The target is a bacterial cysteine hydrolase, and the binder is a 78-residue minibinder. The site combines helical target residues, many of them hydrophobic, with loops carrying both charged and aromatic side chains.

The target sequence is MSTQQHPFHVSTGEKEALVFIEYQNEWLSKDGKIHHLIEDHQQFADSVESSKRLLEAARKSDIQIIHCGLFFDENHVELGNTTYGLRAGISTFKTFIKGTPGSRFGEAFTPEPGEFVVSGRTGASGFAGSNLDSFLRNQGIKKVYIAGYALHVCVESTLRHGHDLGYEMTVIEDATAAFTQEQRKHVLEHVVHHFGKSITVDQFIEKHKI

The binder starts as SGNLTIPQVYDQMAAVVKQIVNEDPDLSFEQVLALLQERDQNGKELLEYLEENEKILYKWMIKTLEWLKEKFVKEVRQ

Predicted structure:
Amino acid sequence: MSTQQHPFHVSTGEKEALVFIEYQNEWLSKDGKIHHLIEDHQQFADSVESSKRLLEAARKSDIQIIHCGLFFDENHVELGNTTYGLRAGISTFKTFIKGTPGSRFGEAFTPEPGEFVVSGRTGASGFAGSNLDSFLRNQGIKKVYIAGYALHVCVESTLRHGHDLGYEMTVIEDATAAFTQEQRKHVLEHVVHHFGKSITVDQFIEKHKI
Amino acid sequence: SGNLTIPQVYDQMAAVVKQIVNEDPDLSFEQVLALLQERDQNGKELLEYLEENEKILYKWMIKTLEWLKEKFVKEVRQ
């Protein structure tokens, strides 16, 4: 790979994005409202350390870093009133409310200048109701890497949705976690290959060492 | 109407768990859960409904109540 600097930054049509899904204190803090749903605690902890390595590496590259969190109004008016599923749980347990400690990004994952923060999410997919798609389109990005939580819910939903929108989706598998090993194995072994690819943080770093 | 939302029922359940823990922080979670259901009829009915009809949300509810109990125990002992 050439290391020459050009008079202008030249995109060869290879501009890529890395989306960090829900690196917020509801997941990352021991007091987080969704944190206590984690059963495979060691794999989750390992994924957080791998995610720190991933973010540090990405910041040394020209990849577009995107932070894709959840930020609901008080009383979760965006989600309506439902008696089942993710929406009921998030509303019931006062999860991801704007301006609360739970919705803040974890210290190691605080967005920096030049990194994009998605707004408007109303569903499990990072694309649902949000400005993620329009941002990616306006930047000419076709290749999208995703990391984060939970692998079998919001990461999987984003993987499938991005695929159906025409993006080339890649999951950074060791920078993700599900609640259990069984859930993780299912997604990585049976779901990802229908909608994209799976790589490790080491493979990502190797690919993007320029 | 008397239609309570699940979040409204949960708010009362959390308050009752806090009261129970303040009375005796050494209770096991199973004992706290039993007392909650004795004292909070709407909470009891919600737990029964979730266990029968929404097993994943039920699991989330149980883990959350257990976490709340541990949180309140820590607060009492400080």

The binder's first helix lies against target Thr83 and Ser91 to Lys94, while its fourth helix runs across target Phe93 toward His36, Leu37 and Glu39. All structures and binding effects here are computed, and none has been tested by experiment. Each candidate mutates the binder and is compared with the best design so far, initially the starting design.

What happens with Glu54 to Met, Leu57 to Ile, Lys59 to Ile and Thr64 to Asn together? Glu54, Leu57 and Thr64 pack against target Tyr84, Ala88 and Phe93 respectively, and Lys59 forms a salt bridge with target Glu39. Predicted affinity decreases sharply. The model finds no reliable placement for the binder, so no single mutation can be blamed.

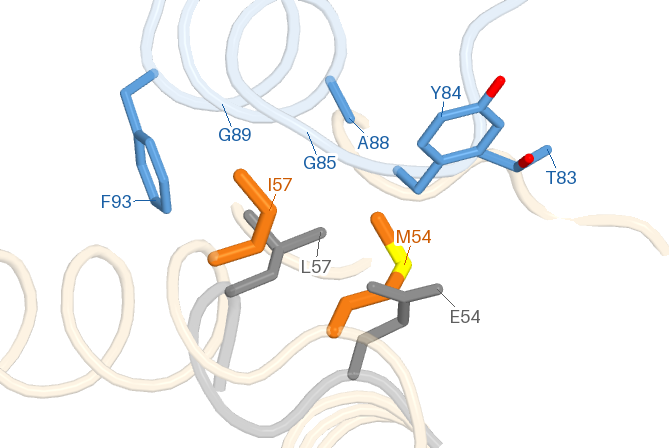
Leu57 to Ile and Glu54 to Met are shown near target Tyr84 and Ala88, with old side chains gray, new ones orange and target residues blue. Throughout, dashed lines are the polar contacts of just the one model drawn; some don't hold up in repeat predictions, and the text doesn't count them.

How does the binder respond to Thr5 to Ser, Asp11 to Gln, Glu54 to His and Lys63 to Leu? Thr5 grazes target Asn81, Asp11 pairs with target Lys94, Glu54 rests on target Tyr84, and Lys63 lies against target His36, Leu37 and Glu39. This candidate is a poorer predicted binder. His54 adds a hydrogen bond to the backbone of target Thr83, but Ser5 and Gln11 make no lasting contact, and Leu63 loses Glu39. Giving up charge pairing may outweigh the new bond.

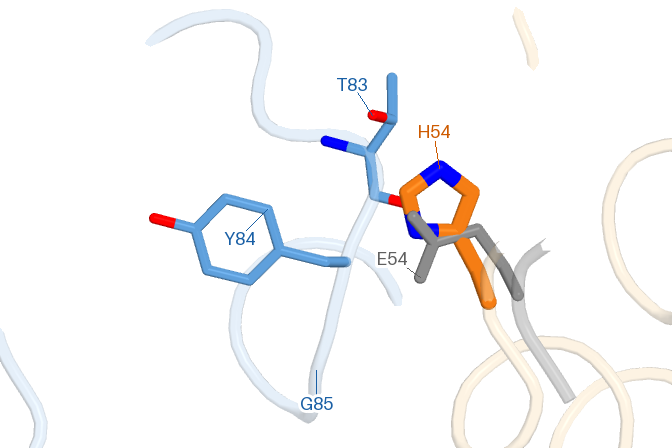
Glu54 to His is shown beside target Thr83, Tyr84 and Gly85.

What about Leu57 to Arg alone? The leucine, in the fourth helix, packs against target Ala88. The modelled interface deteriorates severely, and the binder's position becomes uncertain. A long, charged side chain is plausibly hard to accommodate against this small nonpolar residue.

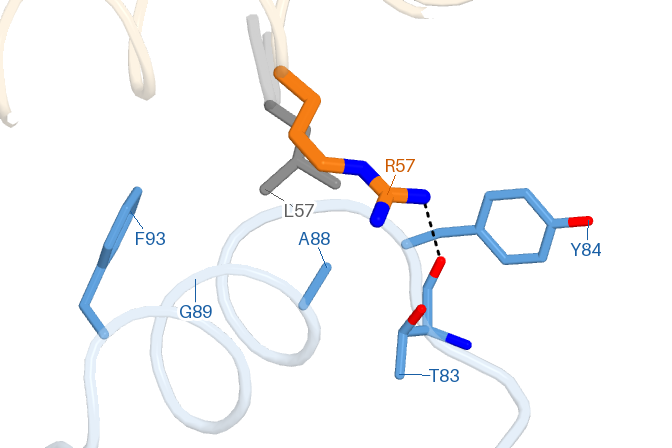
Leu57 to Arg is shown near target Tyr84, Ala88 and Phe93.

What follows from Ile6 to Met, Tyr10 to Phe, Asp11 to Asn and Leu57 to Asp? On the target, Ile6 touches Thr83 and Thr92, Tyr10 touches Thr92 and Phe93, Asp11 pairs with Lys94, and Leu57 meets Ala88. Predicted binding is reduced. The binder shifts, and although Phe10 keeps the tyrosine's partners, Met6 and Asp57 lose their hold and Asn11 only brushes Lys94. Lost packing and lost charge could both contribute.

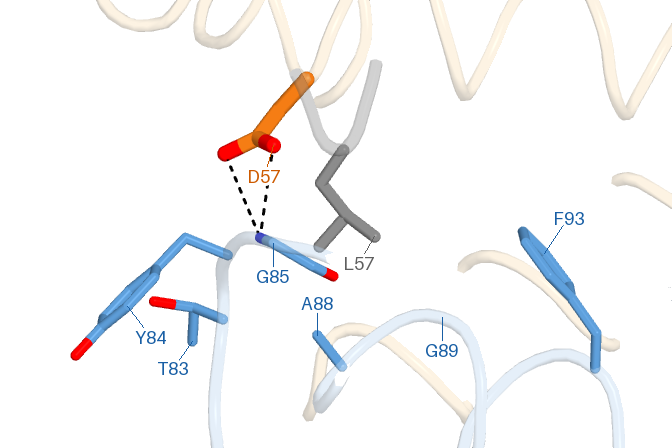
Leu57 to Asp is shown near target Tyr84, Gly85 and Ala88.

What does Trp60 to Lys do? This fourth-helix tryptophan nestles among target Ile34, Leu37, Leu86, Gly89, Ile90 and Phe93. Predicted binding is essentially unchanged, and the starting design stays in place. Lys60 retains only Leu37 and Phe93, while binder Leu57 leaves target Ala88 and binder Lys59 loses its salt bridge. Lysine's hydrocarbon stem may partly replace the ring, but the contacts do not explain why these losses cost so little.

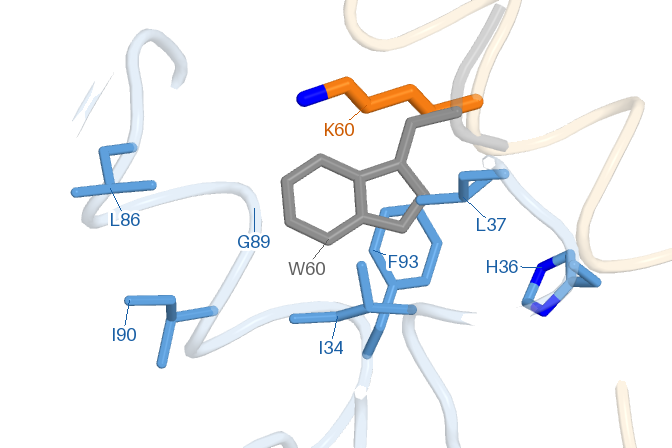
Trp60 to Lys is shown among target Ile34, Leu37, Ile90 and Phe93.

How does Leu57 to Glu fare, placing an acid where leucine meets target Ala88? The mutation is predicted to weaken binding. Glu57 packs on target Tyr84 and hydrogen-bonds to the backbone of target Gly85, but binder Glu54 loses Tyr84 and binder Pro7 loses target Ser91. The new bond apparently does not repay the disturbed packing.

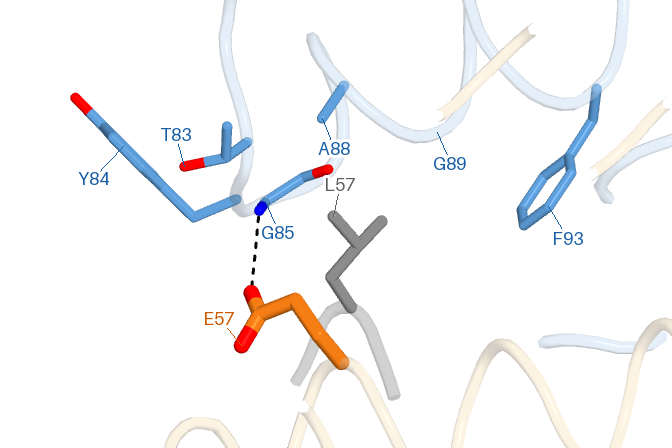
Leu57 to Glu is shown beside target Tyr84, Gly85 and Ala88.

What is the effect of Asp11 to Tyr? The aspartate, in the first helix, forms the salt bridge with target Lys94. Predicted affinity decreases. Tyr11 hardly reaches the lysine and no other contact changes, which suggests that the negative charge is what makes this position useful.

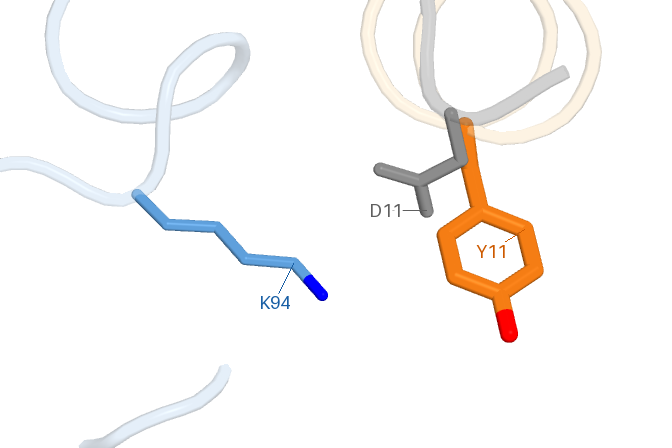
Asp11 to Tyr is shown with target Lys94.

What comes of Tyr10 to Leu, where the first-helix ring rests on target Thr92 and Phe93? The result is a poorer predicted binder. Leu10 keeps only Phe93, and the neighboring Asp11 loses its salt bridge. Binder Ile56 gains target Leu37 and Phe179, but the rearrangement around the first helix seems to cost more than this returns.

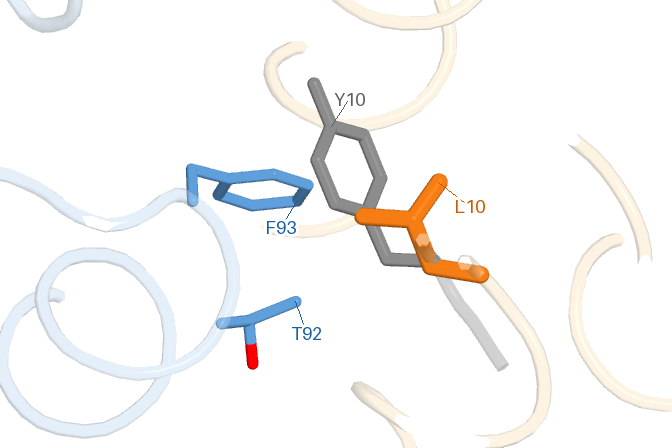
Tyr10 to Leu is shown against target Thr92 and Phe93.

And Tyr10 to Val, which sets a shorter, branched side chain opposite the same target residues? The modelled interface deteriorates. Val10 only skims Thr92, and binder Ile6, Pro7 and Leu57 lose target Thr83, Ser91 and Ala88 respectively. With its surroundings unchanged, the tyrosine may help seat these other residues.

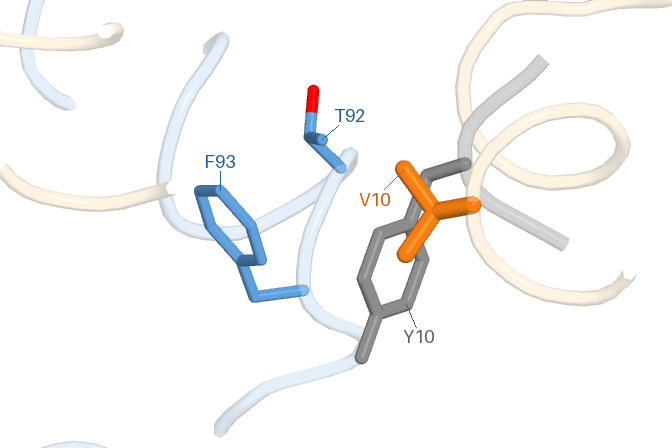
Tyr10 to Val is shown opposite target Thr92 and Phe93.

What if Tyr10 to Ser comes with Lys63 to His, Thr64 to Ser and Trp67 to Ser? Besides the tyrosine's contacts, this involves Lys63 on target His36, Leu37 and Glu39, Thr64 on target Phe93, and Trp67 on target Asp31 and His36. Predicted binding stays about level, and the candidate is not kept. Ser10 makes only glancing contact, His63 keeps His36, Ser64 keeps Phe93, and Ser67 comes away. Meanwhile binder Glu54, Ile56 and Leu57 gain contacts with target Gly85, Leu37 and Tyr84 respectively. These may compensate, so a ring at position 10 is evidently not needed in every setting.

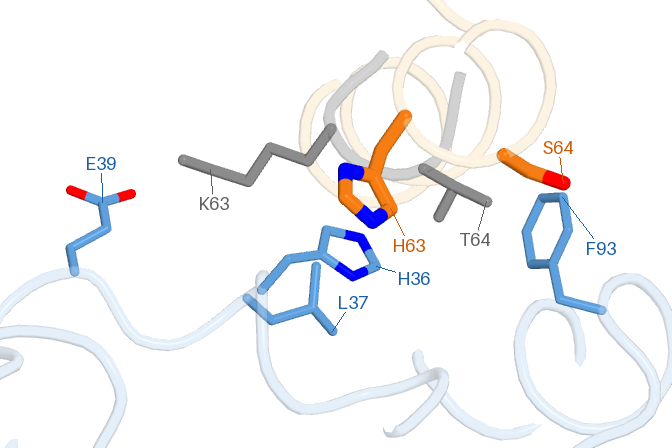
Lys63 to His and Thr64 to Ser are shown near target His36, Leu37, Glu39 and Phe93.

What happens when Trp60 to Gly removes the side chain lying between target Leu37, Phe93 and their hydrophobic neighbors? Predicted binding is reduced. Gly60 scarcely touches either residue, and binder Leu57 loses target Ala88. Unlike lysine, glycine offers nothing to cover this surface, and it may also loosen the helix.

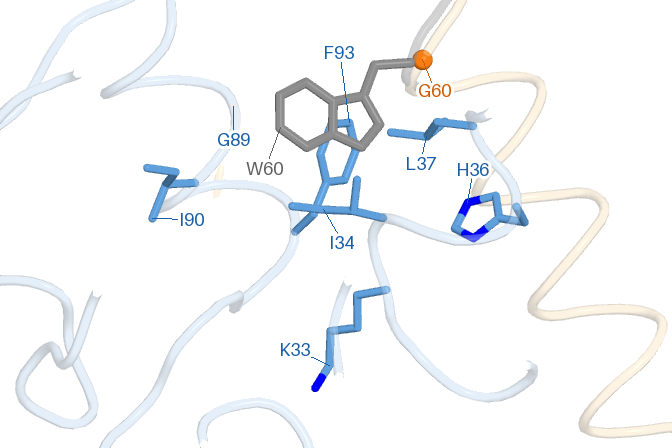
Trp60 to Gly is shown among target Ile34, Leu37, Ile90 and Phe93.

What does Glu54 to Asn bring to the binder loop that rests on target Tyr84? Predicted affinity hardly moves, so the starting design remains the best design so far. Asn54 trades that packing for a hydrogen bond to the backbone of target Thr83, and binder Leu57 loses target Ala88. The gain and losses seem to cancel.

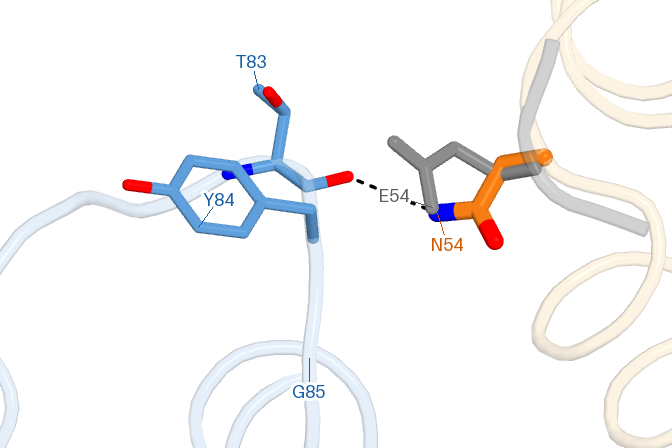
Glu54 to Asn is shown beside target Thr83, Tyr84 and Gly85.

How does Ile56 to Phe fare, at a fourth-helix position with no lasting target contact? The modelled interface improves, and Phe56 is carried forward. Its ring packs against target Leu37, Gly85, Leu86 and Phe179. The larger side chain probably covers a hydrophobic patch that isoleucine does not consistently reach.

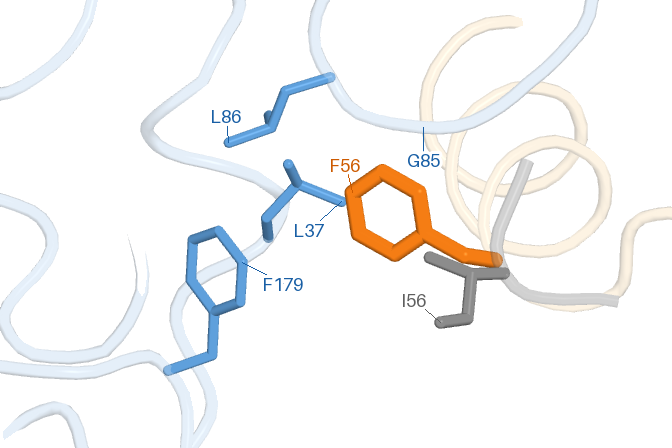
Ile56 to Phe is shown with target Leu37, Gly85, Leu86 and Phe179.

With Phe56 present, what does Leu57 to Ala do to the packing against target Ala88? This candidate is a much poorer predicted binder. Ala57 makes no stable contact, Phe56 loses target Gly85 and Leu86, and binder Pro7 loses target Ser91. In this design, the leucine appears to help hold the neighboring ring in position.

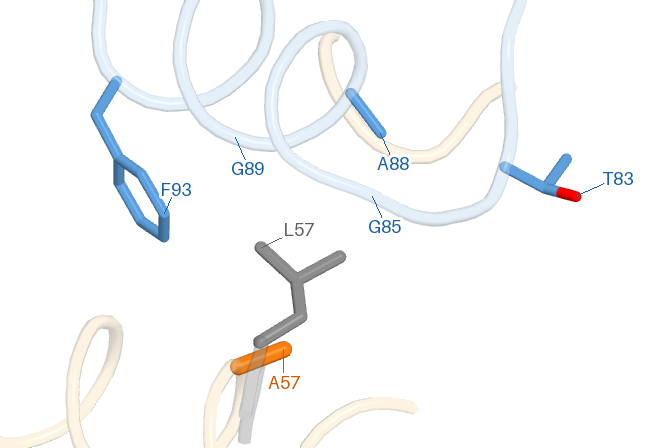
Leu57 to Ala is shown near target Gly85, Ala88 and Phe93.

What about Asn42 to Glu, at a third-helix position that makes no regular contact with the target? Predicted binding is practically unchanged, and the mutation is left behind. Glu42 also stays clear of the target, so its charge presumably finds no partner there.

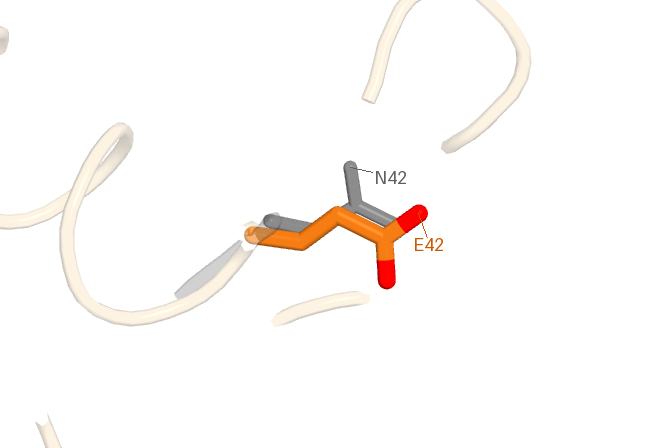
Asn42 to Glu is shown, with no target residue close enough to be drawn.

What is the effect of Ile6 to Phe, where the first helix meets target Thr83 and Thr92? Predicted affinity increases, and Phe6 joins Phe56 in the best design so far. The ring touches the same threonines, and binder Lys63 packs on target Leu37, as it did at the start. A broad, flat side chain may cover the threonines more fully.

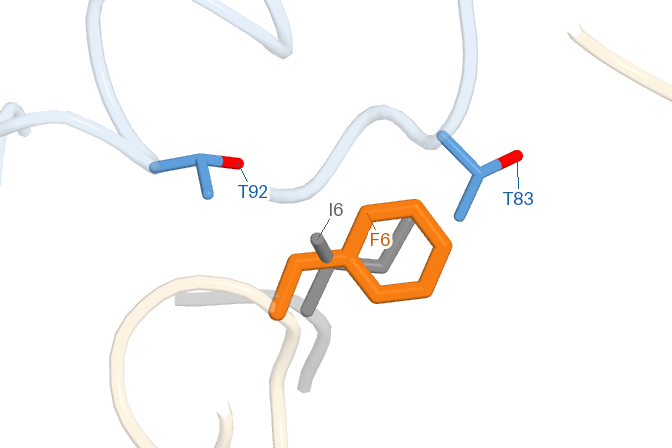
Ile6 to Phe is shown against target Thr83 and Thr92.

How do Gln31 to Glu, Asp40 to Ser, Asn42 to Asp and Leu57 to Ala act together? The first three, in the second helix, a loop and the third helix, have no persistent target contact, while Leu57 now touches target Tyr84 and Ala88. The combination is predicted to strengthen binding, and all four are kept. Ala57 packs on Ala88, and the other mutated residues remain off the interface. Binder Tyr49 and Glu54 gain hydrogen bonds to the backbones of target Thr83 and Gly85, and binder Pro7 gains target Lys94, though binder Trp60 loses target Leu86. Since Ala57 was very costly earlier, Phe6 or the accompanying mutations may allow a different fit. No single mutation can take the credit.

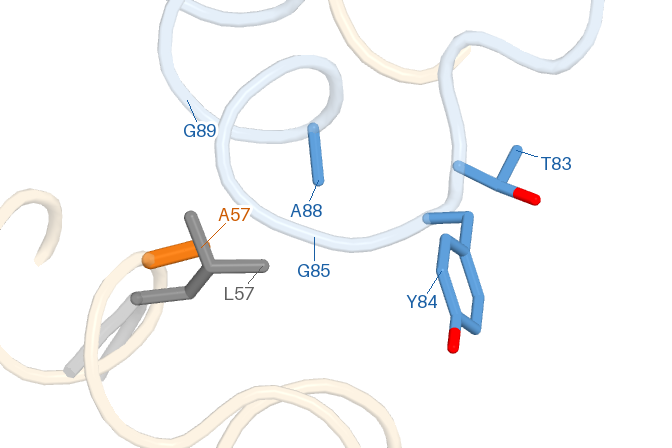
Leu57 to Ala is shown near target Tyr84, Gly85 and Ala88.

This candidate is the best overall, a far better predicted binder than the starting design, with a confidently modelled interface. It carries Phe6, Glu31, Ser40, Asp42, Phe56 and Ala57.

Its sequence is SGNLTFPQVYDQMAAVVKQIVNEDPDLSFEEVLALLQERSQDGKELLEYLEENEKFAYKWMIKTLEWLKEKFVKEVRQ

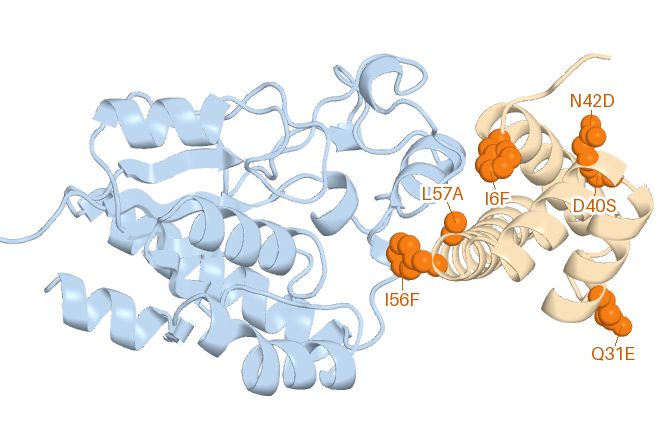
The whole final complex is shown with the target pale blue, the binder pale orange and the side chains that differ from the start as orange spheres.

For this target, the predictions favor broad hydrophobic coverage with charge pairs at the edges. The clearest gains come from phenylalanine at binder position 56, against target Leu37, Leu86 and Phe179, and at position 6, against target Thr83 and Thr92. Binder Tyr10, Trp60, Met61 and Thr64 gather around target Phe93. Position 60 needs a substantial side chain, with lysine tolerated and glycine disfavored, and position 10 prefers tyrosine to leucine or valine.

The models also favor an acid at binder position 11 facing target Lys94. The best design keeps binder Lys59 and Lys63 paired with target Glu39 and binder Trp67 against target Asp31 and His36, although none of these is tested alone. Binder Tyr49 and Glu54 bond to the backbone of the target loop from Thr83 to Gly85, but such bonds do not by themselves ensure a predicted gain. At binder position 57, opposite target Ala88, the predictions argue against charge and favor a nonpolar side chain sized to its context: leucine in the earlier designs, and alanine only alongside the other mutations of the final one.